The target is a DUF2294 family protein from a candidate division KSB1 bacterium.

Target sequence: MLAFFFDPAEWSAEMSNSKTNLEQKISALVADFLEQQLGEHAGSVETFLSGNLATVYARDCFSPGEQALASNETDWRLFHQFKSQQFDSVKFLLKERLEEITGCEVCDIVSAIGPNGMRFEVFTLKKNIDN

Starting minibinder sequence: SEKEKALKKIKKLFQISTKVLNEKEDELSDDQKSLLETLIGFTKLALIKNGVDDFGGDFDDDDFEDFSEDDLNMDNQEVINKLRLLPSRAMRFL

Predicted starting complex, target first:
Amino acid sequence: MLAFFFDPAEWSAEMSNSKTNLEQKISALVADFLEQQLGEHAGSVETFLSGNLATVYARDCFSPGEQALASNETDWRLFHQFKSQQFDSVKFLLKERLEEITGCEVCDIVSAIGPNGMRFEVFTLKKNIDN
Amino acid sequence: SEKEKALKKIKKLFQISTKVLNEKEDELSDDQKSLLETLIGFTKLALIKNGVDDFGGDFDDDDFEDFSEDDLNMDNQEVINKLRLLPSRAMRFL
Repeated sequence: MLAFFFDPAEWSAEMSNSKTNLEQKISALVADFLEQQLGEHAGSVETFLSGNLATVYARDCFSPGEQALASNETDWRLFHQFKSQQFDSVKFLLKERLEEITGCEVCDIVSAIGPNGMRFEVFTLKKNIDN
Repeated sequence: SEKEKALKKIKKLFQISTKVLNEKEDELSDDQKSLLETLIGFTKLALIKNGVDDFGGDFDDDDFEDFSEDDLNMDNQEVINKLRLLPSRAMRFL
């Protein structure tokens, strides 16, 4: 009778596991993409699925040498331009890989980087994926 | 030291990127030129911040295996794709 489902919190954890598994797969894919295509070793990558949005937050993406270049406004401007151009030149590969694991068309990628080594990537999907 | 090796690689990347921009100007798209100009600026900044004020020199780091003269014969976008990744990898050792 009480084999597994005595506690509503435990039932909620089971319902969330497939969403969490997809979030983890997207995080792993983005971490690999950052390393292979941009040479970045993120300290952590987290993904949050909500409706048709996948929001990826990567931390500690810049090496210490790169972080030193991001330390003032003038140097940051050039560094930001370089990093943005790097990403834009290969973002189609990220789109293709994300479409492969989600089975859903990626309609848009909105990207931002911050001087403390943070990256945000927001993917708009053609349909809801968190079902 | 690893820092000295990284700075030599960054200096070589600066020189190669400048050479590609200068020699292939008529073949490059505006986007490709812009990326090379940014790459040149980035490598120069990294050198300056690490005390390098000599951007010239023709010797040769025969240990620089990441980019060869044969790579210059690739399609222009492939050359640029290779050049833009290498400075970030070298920066890890500064």

All structures and changes in binding described here are computational predictions, not laboratory measurements.

The first mutant, P87A in binder helix 4, is predicted to be advantageous relative to the starting design. Neither residue makes a steady target contact, but the surrounding interface shifts. Binder T38, A46 and K49 gain interactions with target Q85, L69 and S71, respectively, while binder R84 releases target Q86 and binder S88 loses its hydrogen bond to target E66. Removing a proline probably lets the helix form more regularly. This mutant becomes the reference, the best design so far, on which the next replacement is made and judged.

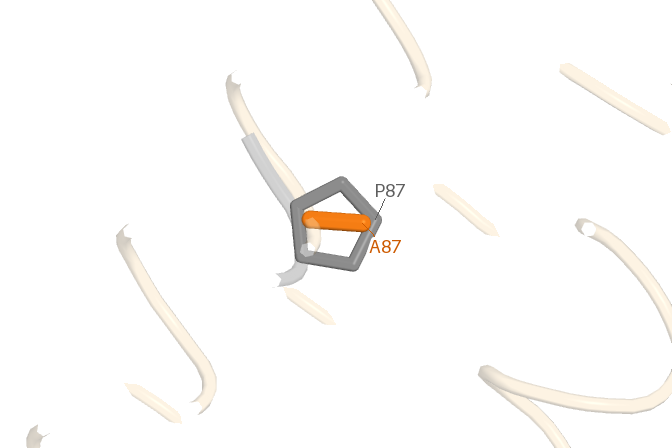
P87A, with no target residue near enough to draw; close-ups show the old side chain in gray, the new in orange and target residues in blue. Dashes in these pictures mark polar contacts in a single prediction; the text follows the consensus of the predictions, so the two can differ.

D53T, in a binder loop, is predicted to be tolerated. Neither aspartate nor threonine engages the target consistently, which may be why removing the charge matters little. The reference keeps D53.

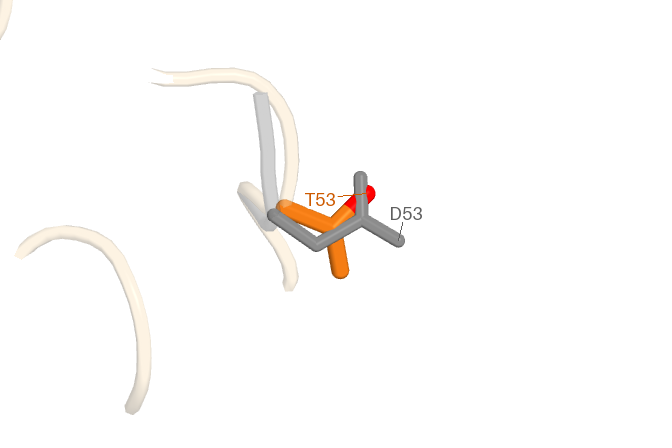
Binder D53T, with no target residue within drawing range.

In helix 2, A46Y is predicted to be severely damaging. The reference alanine rests against target L69, whereas the mutant cannot be placed reliably on the target, so its contacts are unknown. The aromatic ring is plausibly too large for the space, and the replacement is dropped.

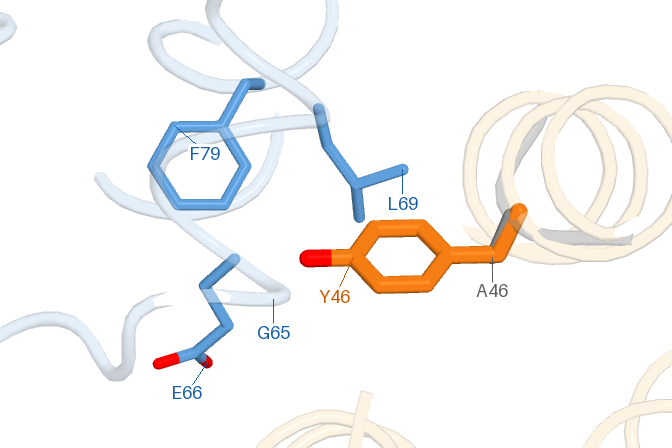
A46Y overlaid on the reference pose, with target G65, E66, L69 and F79.

R84Y, in helix 4, is predicted to be highly damaging. The arginine lies against target F82 and hydrogen-bonds to its backbone and to target Q85. No dependable binding mode emerges with tyrosine, whose rigid ring may not fit where a flexible chain does. R84 stays.

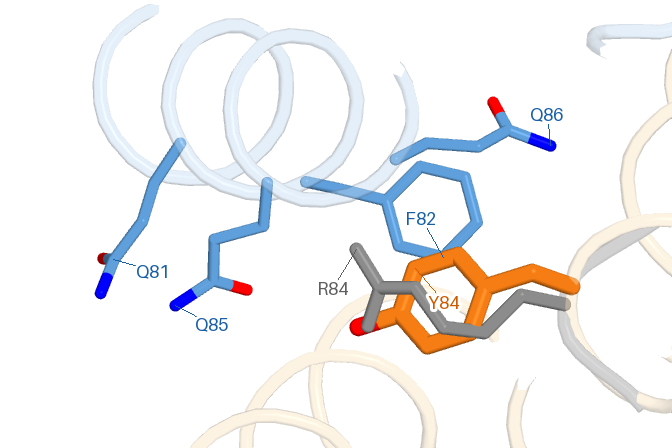
R84Y superimposed on the reference pose beside target Q81, F82, Q85 and Q86.

Reversing a helix 4 charge with R89E is predicted to be strongly damaging. The arginine only grazes target E35, Q36 and G39, yet the mutant has no well-defined position on the target. Such light contacts do not explain the loss, although repulsion between the new glutamate and target E35 could. The reference is unchanged.

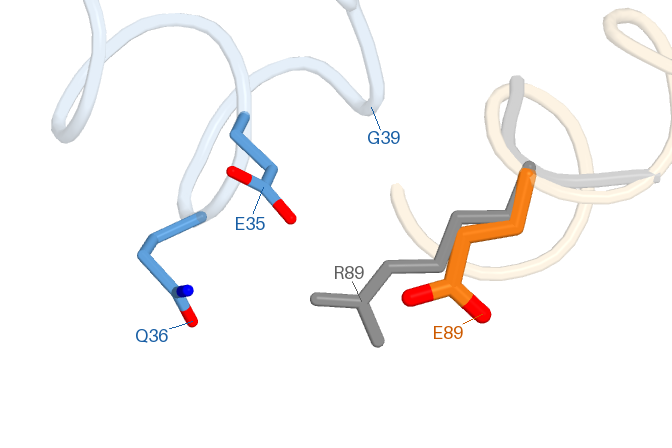
R89E laid onto the reference pose, near target E35, Q36 and G39.

The mutant A46I is predicted to be highly advantageous. Like alanine, isoleucine sits against target L69, but it offers more hydrophobic surface. Elsewhere, binder L94 gains a backbone-to-backbone hydrogen bond with target G65, binder F42 and K49 come away from target L69, and K49 loses its hydrogen bond to target S71. A medium-sized branched side chain may seat helix 2 better without the bulk of tyrosine. A46I joins P87A in the reference.

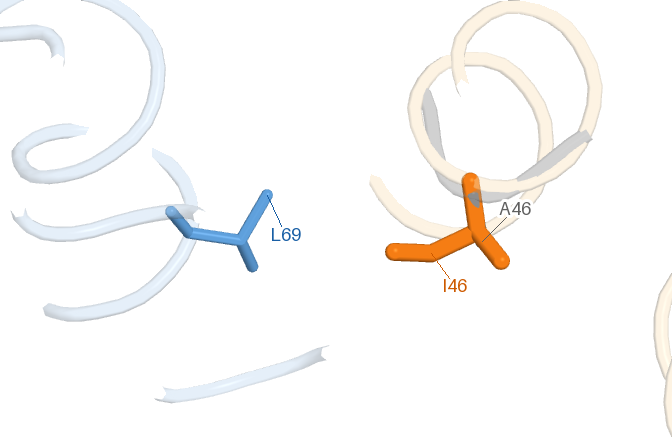
Binder A46I next to target L69.

L35Q, earlier in helix 2, is predicted to be advantageous. Glutamine preserves the leucine's contact with target Q85 and adds a hydrogen bond to target S89. Binder Q77 also bonds to that serine, and binder R84 moves a hydrogen bond from the backbone of target F82 to that of Q85. An amide appears to suit this polar patch better than a hydrocarbon does. The reference now carries L35Q/A46I/P87A.

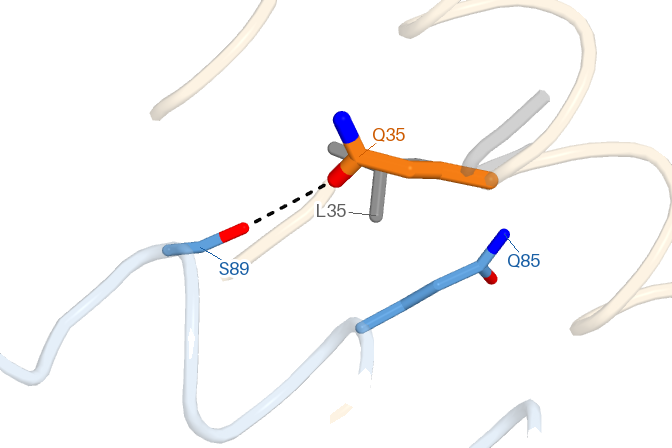
Binder L35Q with target Q85 and S89.

Shortening a side chain through I46V is predicted to be tolerated, with no clear change. Valine lacks the isoleucine's steady contact with target L69, while binder F42 regains its own and may compensate. The earlier benefit of isoleucine may therefore owe more to its branched shape than to that particular contact. I46 is retained.

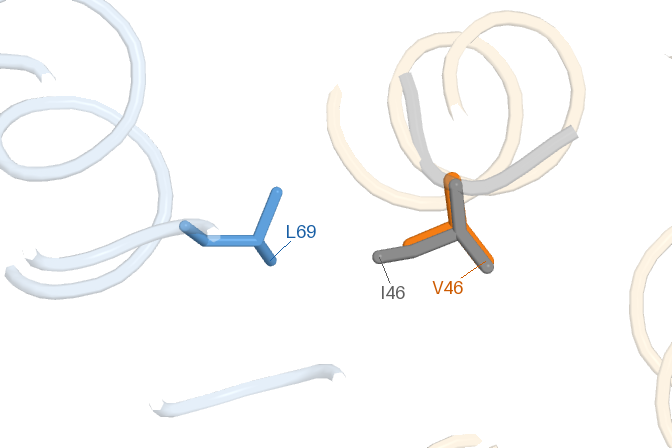
Binder I46V beside target L69.

For G41L, in helix 2, the effect is predicted to be severely damaging. Glycine just brushes target L78, and with leucine the model finds no convincing arrangement of the complex. The helix probably passes too close to the target here to admit a large side chain, even a hydrophobic one. Glycine is kept.

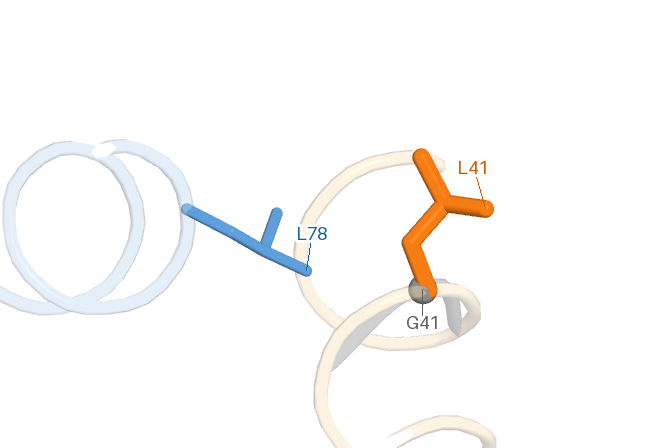
G41L overlaid on the reference pose, with target L78.

L45P is predicted to be damaging. The leucine spans target L69, D75 and L78, whereas proline makes only marginal contact with D75. Binder F42 picks up target L69, but the backbone bond between binder L94 and target G65 disappears. Lost packing and distortion of helix 2 by proline could both contribute, and the mutant is set aside.

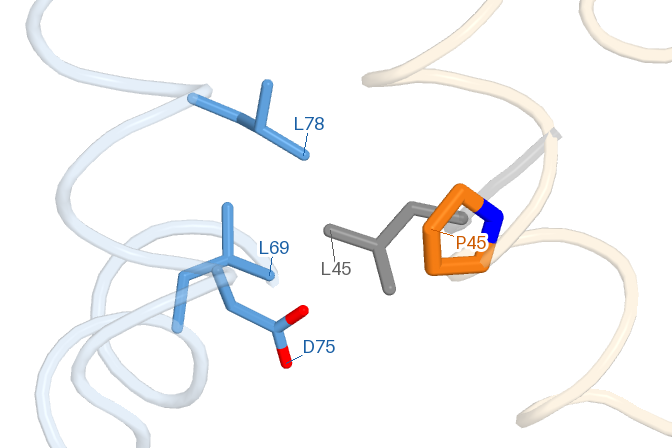
Binder L45P facing target L69, D75 and L78.

The conservative replacement R89K is predicted to be tolerated. Of the arginine's glancing contacts with target E35, Q36 and G39, lysine keeps only the last. Together with R89E, this suggests that charge matters more here than exact shape. With no clear gain, R89 remains.

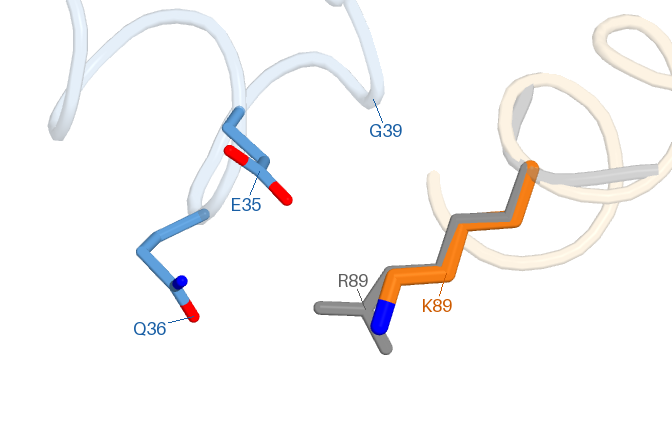
Binder R89K near target E35, Q36 and G39.

K49M, in helix 2, is predicted to be tolerated, leaving the design about level with the reference. The lysine's salt bridge to target D75 gives way to methionine packing against target L69. The hydrophobic contact seems to offset the lost ionic one. The replacement is not carried forward.

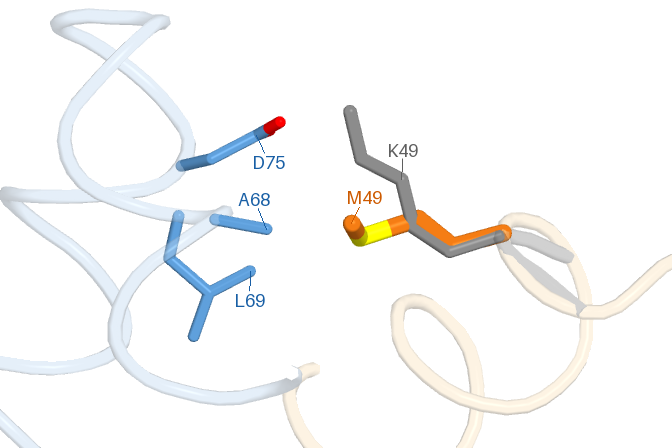
Binder K49M with target A68, L69 and D75.

In helix 4, S88H is predicted to be strongly damaging. Serine nestles against target G39 and hydrogen-bonds to target K83, Q86 and the L38 backbone. Histidine keeps the latter two bonds and presses against target L38, F82 and K83, but loses the K83 bond and the G39 contact. Binder L85 also leaves target Q37, and binder L94 loses its bond to target G65. The ring may wedge the partners apart despite its added contacts. S88 is retained.

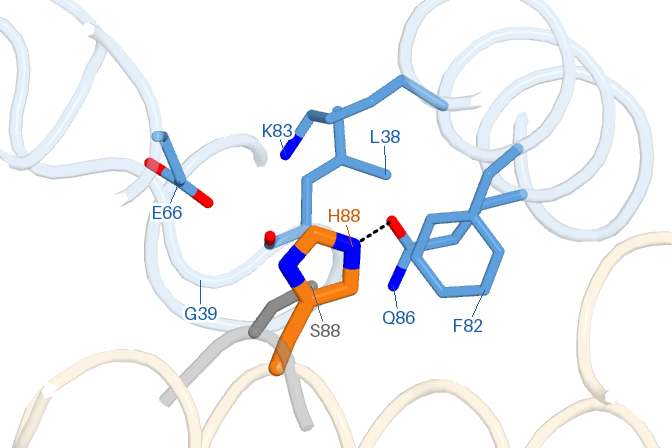
Binder S88H among target L38, G39, E66, F82, K83 and Q86.

Adding a charge to helix 2 with L39K is predicted to be tolerated. Both residues lie against target F82, lysine presumably using the aliphatic part of its chain in place of leucine. The reference keeps L39.

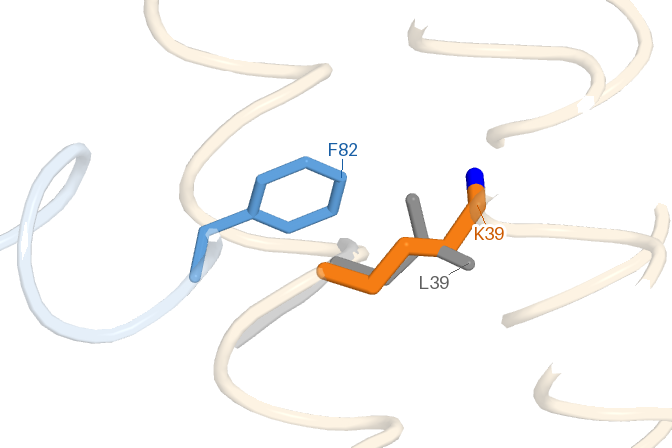
Binder L39K beside target F82.

L45I is predicted to be tolerated, with essentially neutral effect. Isoleucine holds on to target L78 but gives up the leucine's contacts with target L69 and D75. Neighbors may make up the difference, as binder F42 and K49 now reach target L69, and K49 also rests against target D75. L45 stays.

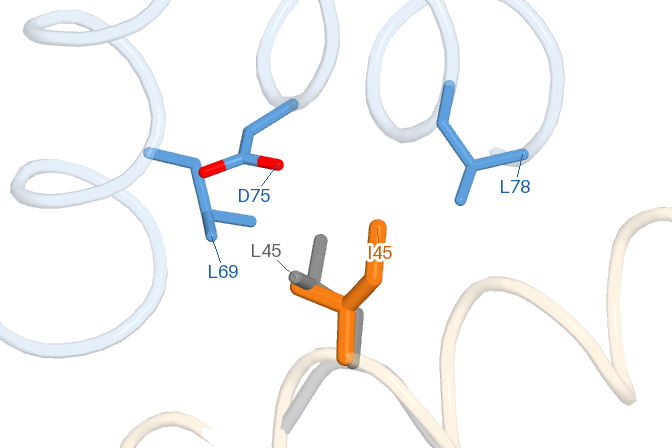
Binder L45I with target L69, D75 and L78.

The mutant R84T is predicted to be tolerated. Threonine maintains the arginine's packing with target F82 and Q86 but not its hydrogen bonds to target S89 and the Q85 backbone. Binder Q35 and Q77 also lose their bonds to target S89, while binder N81 gains one and binder R89 bonds to the backbone of target Q36. This polar network appears able to rearrange, suggesting that the R84Y result reflects the ring more than the missing arginine. The reference is unchanged.

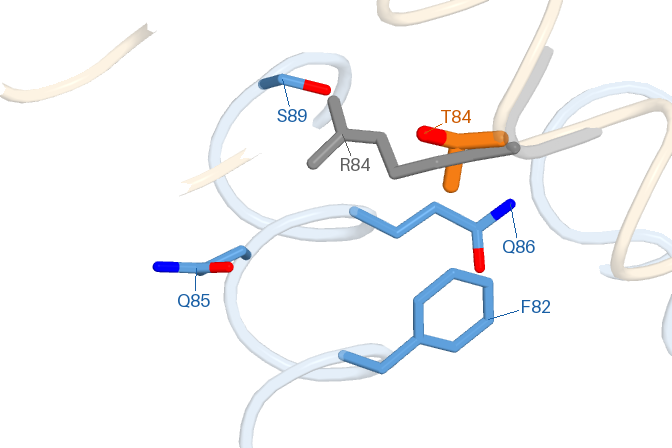
Binder R84T with target F82, Q85, Q86 and S89.

The best design overall is L35Q/A46I/P87A, which has a confidently modelled interface and is predicted to bind far better than the starting design.

Final sequence: SEKEKALKKIKKLFQISTKVLNEKEDELSDDQKSQLETLIGFTKLILIKNGVDDFGGDFDDDDFEDFSEDDLNMDNQEVINKLRLLASRAMRFL

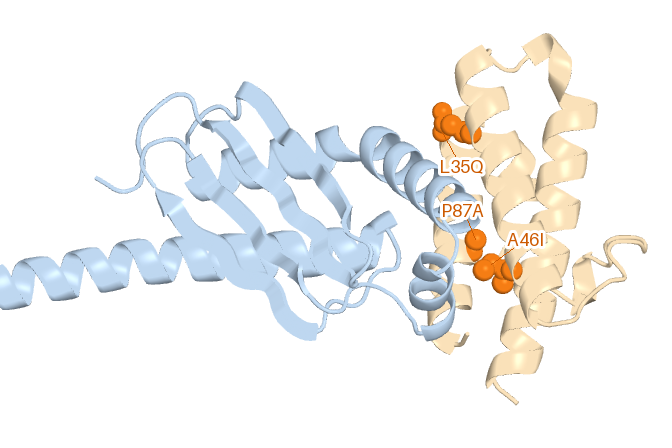
The final complex, with the target in pale blue, the binder in pale orange and side chains that differ from the start as orange spheres.

Against this target, the predictions favor a hydrophobic face on binder helix 2, where L39, F42, L45 and I46 cover target L69, L78, F79 and F82. Binder position 46 does best with isoleucine or valine, 45 accepts leucine or isoleucine, 39 leucine or lysine, and 49 lysine or methionine. Beside this face, polar side chains are favored, with binder S34, Q35 and T38 hydrogen-bonding to the patch formed by target Q81, Q85 and S89.

On binder helix 4, the predictions favor alanine over proline at 87, a small hydrogen-bonding serine at 88, arginine or threonine at 84 and a positive charge at 89. Binder L85 covers target Q36 to L38, and the backbone bond from binder L94 to target G65 accompanies the best designs. The features to avoid in the binder are proline within either contact helix, a negative charge at 89, a bulky side chain at 41, and rings at 46, 84 or 88.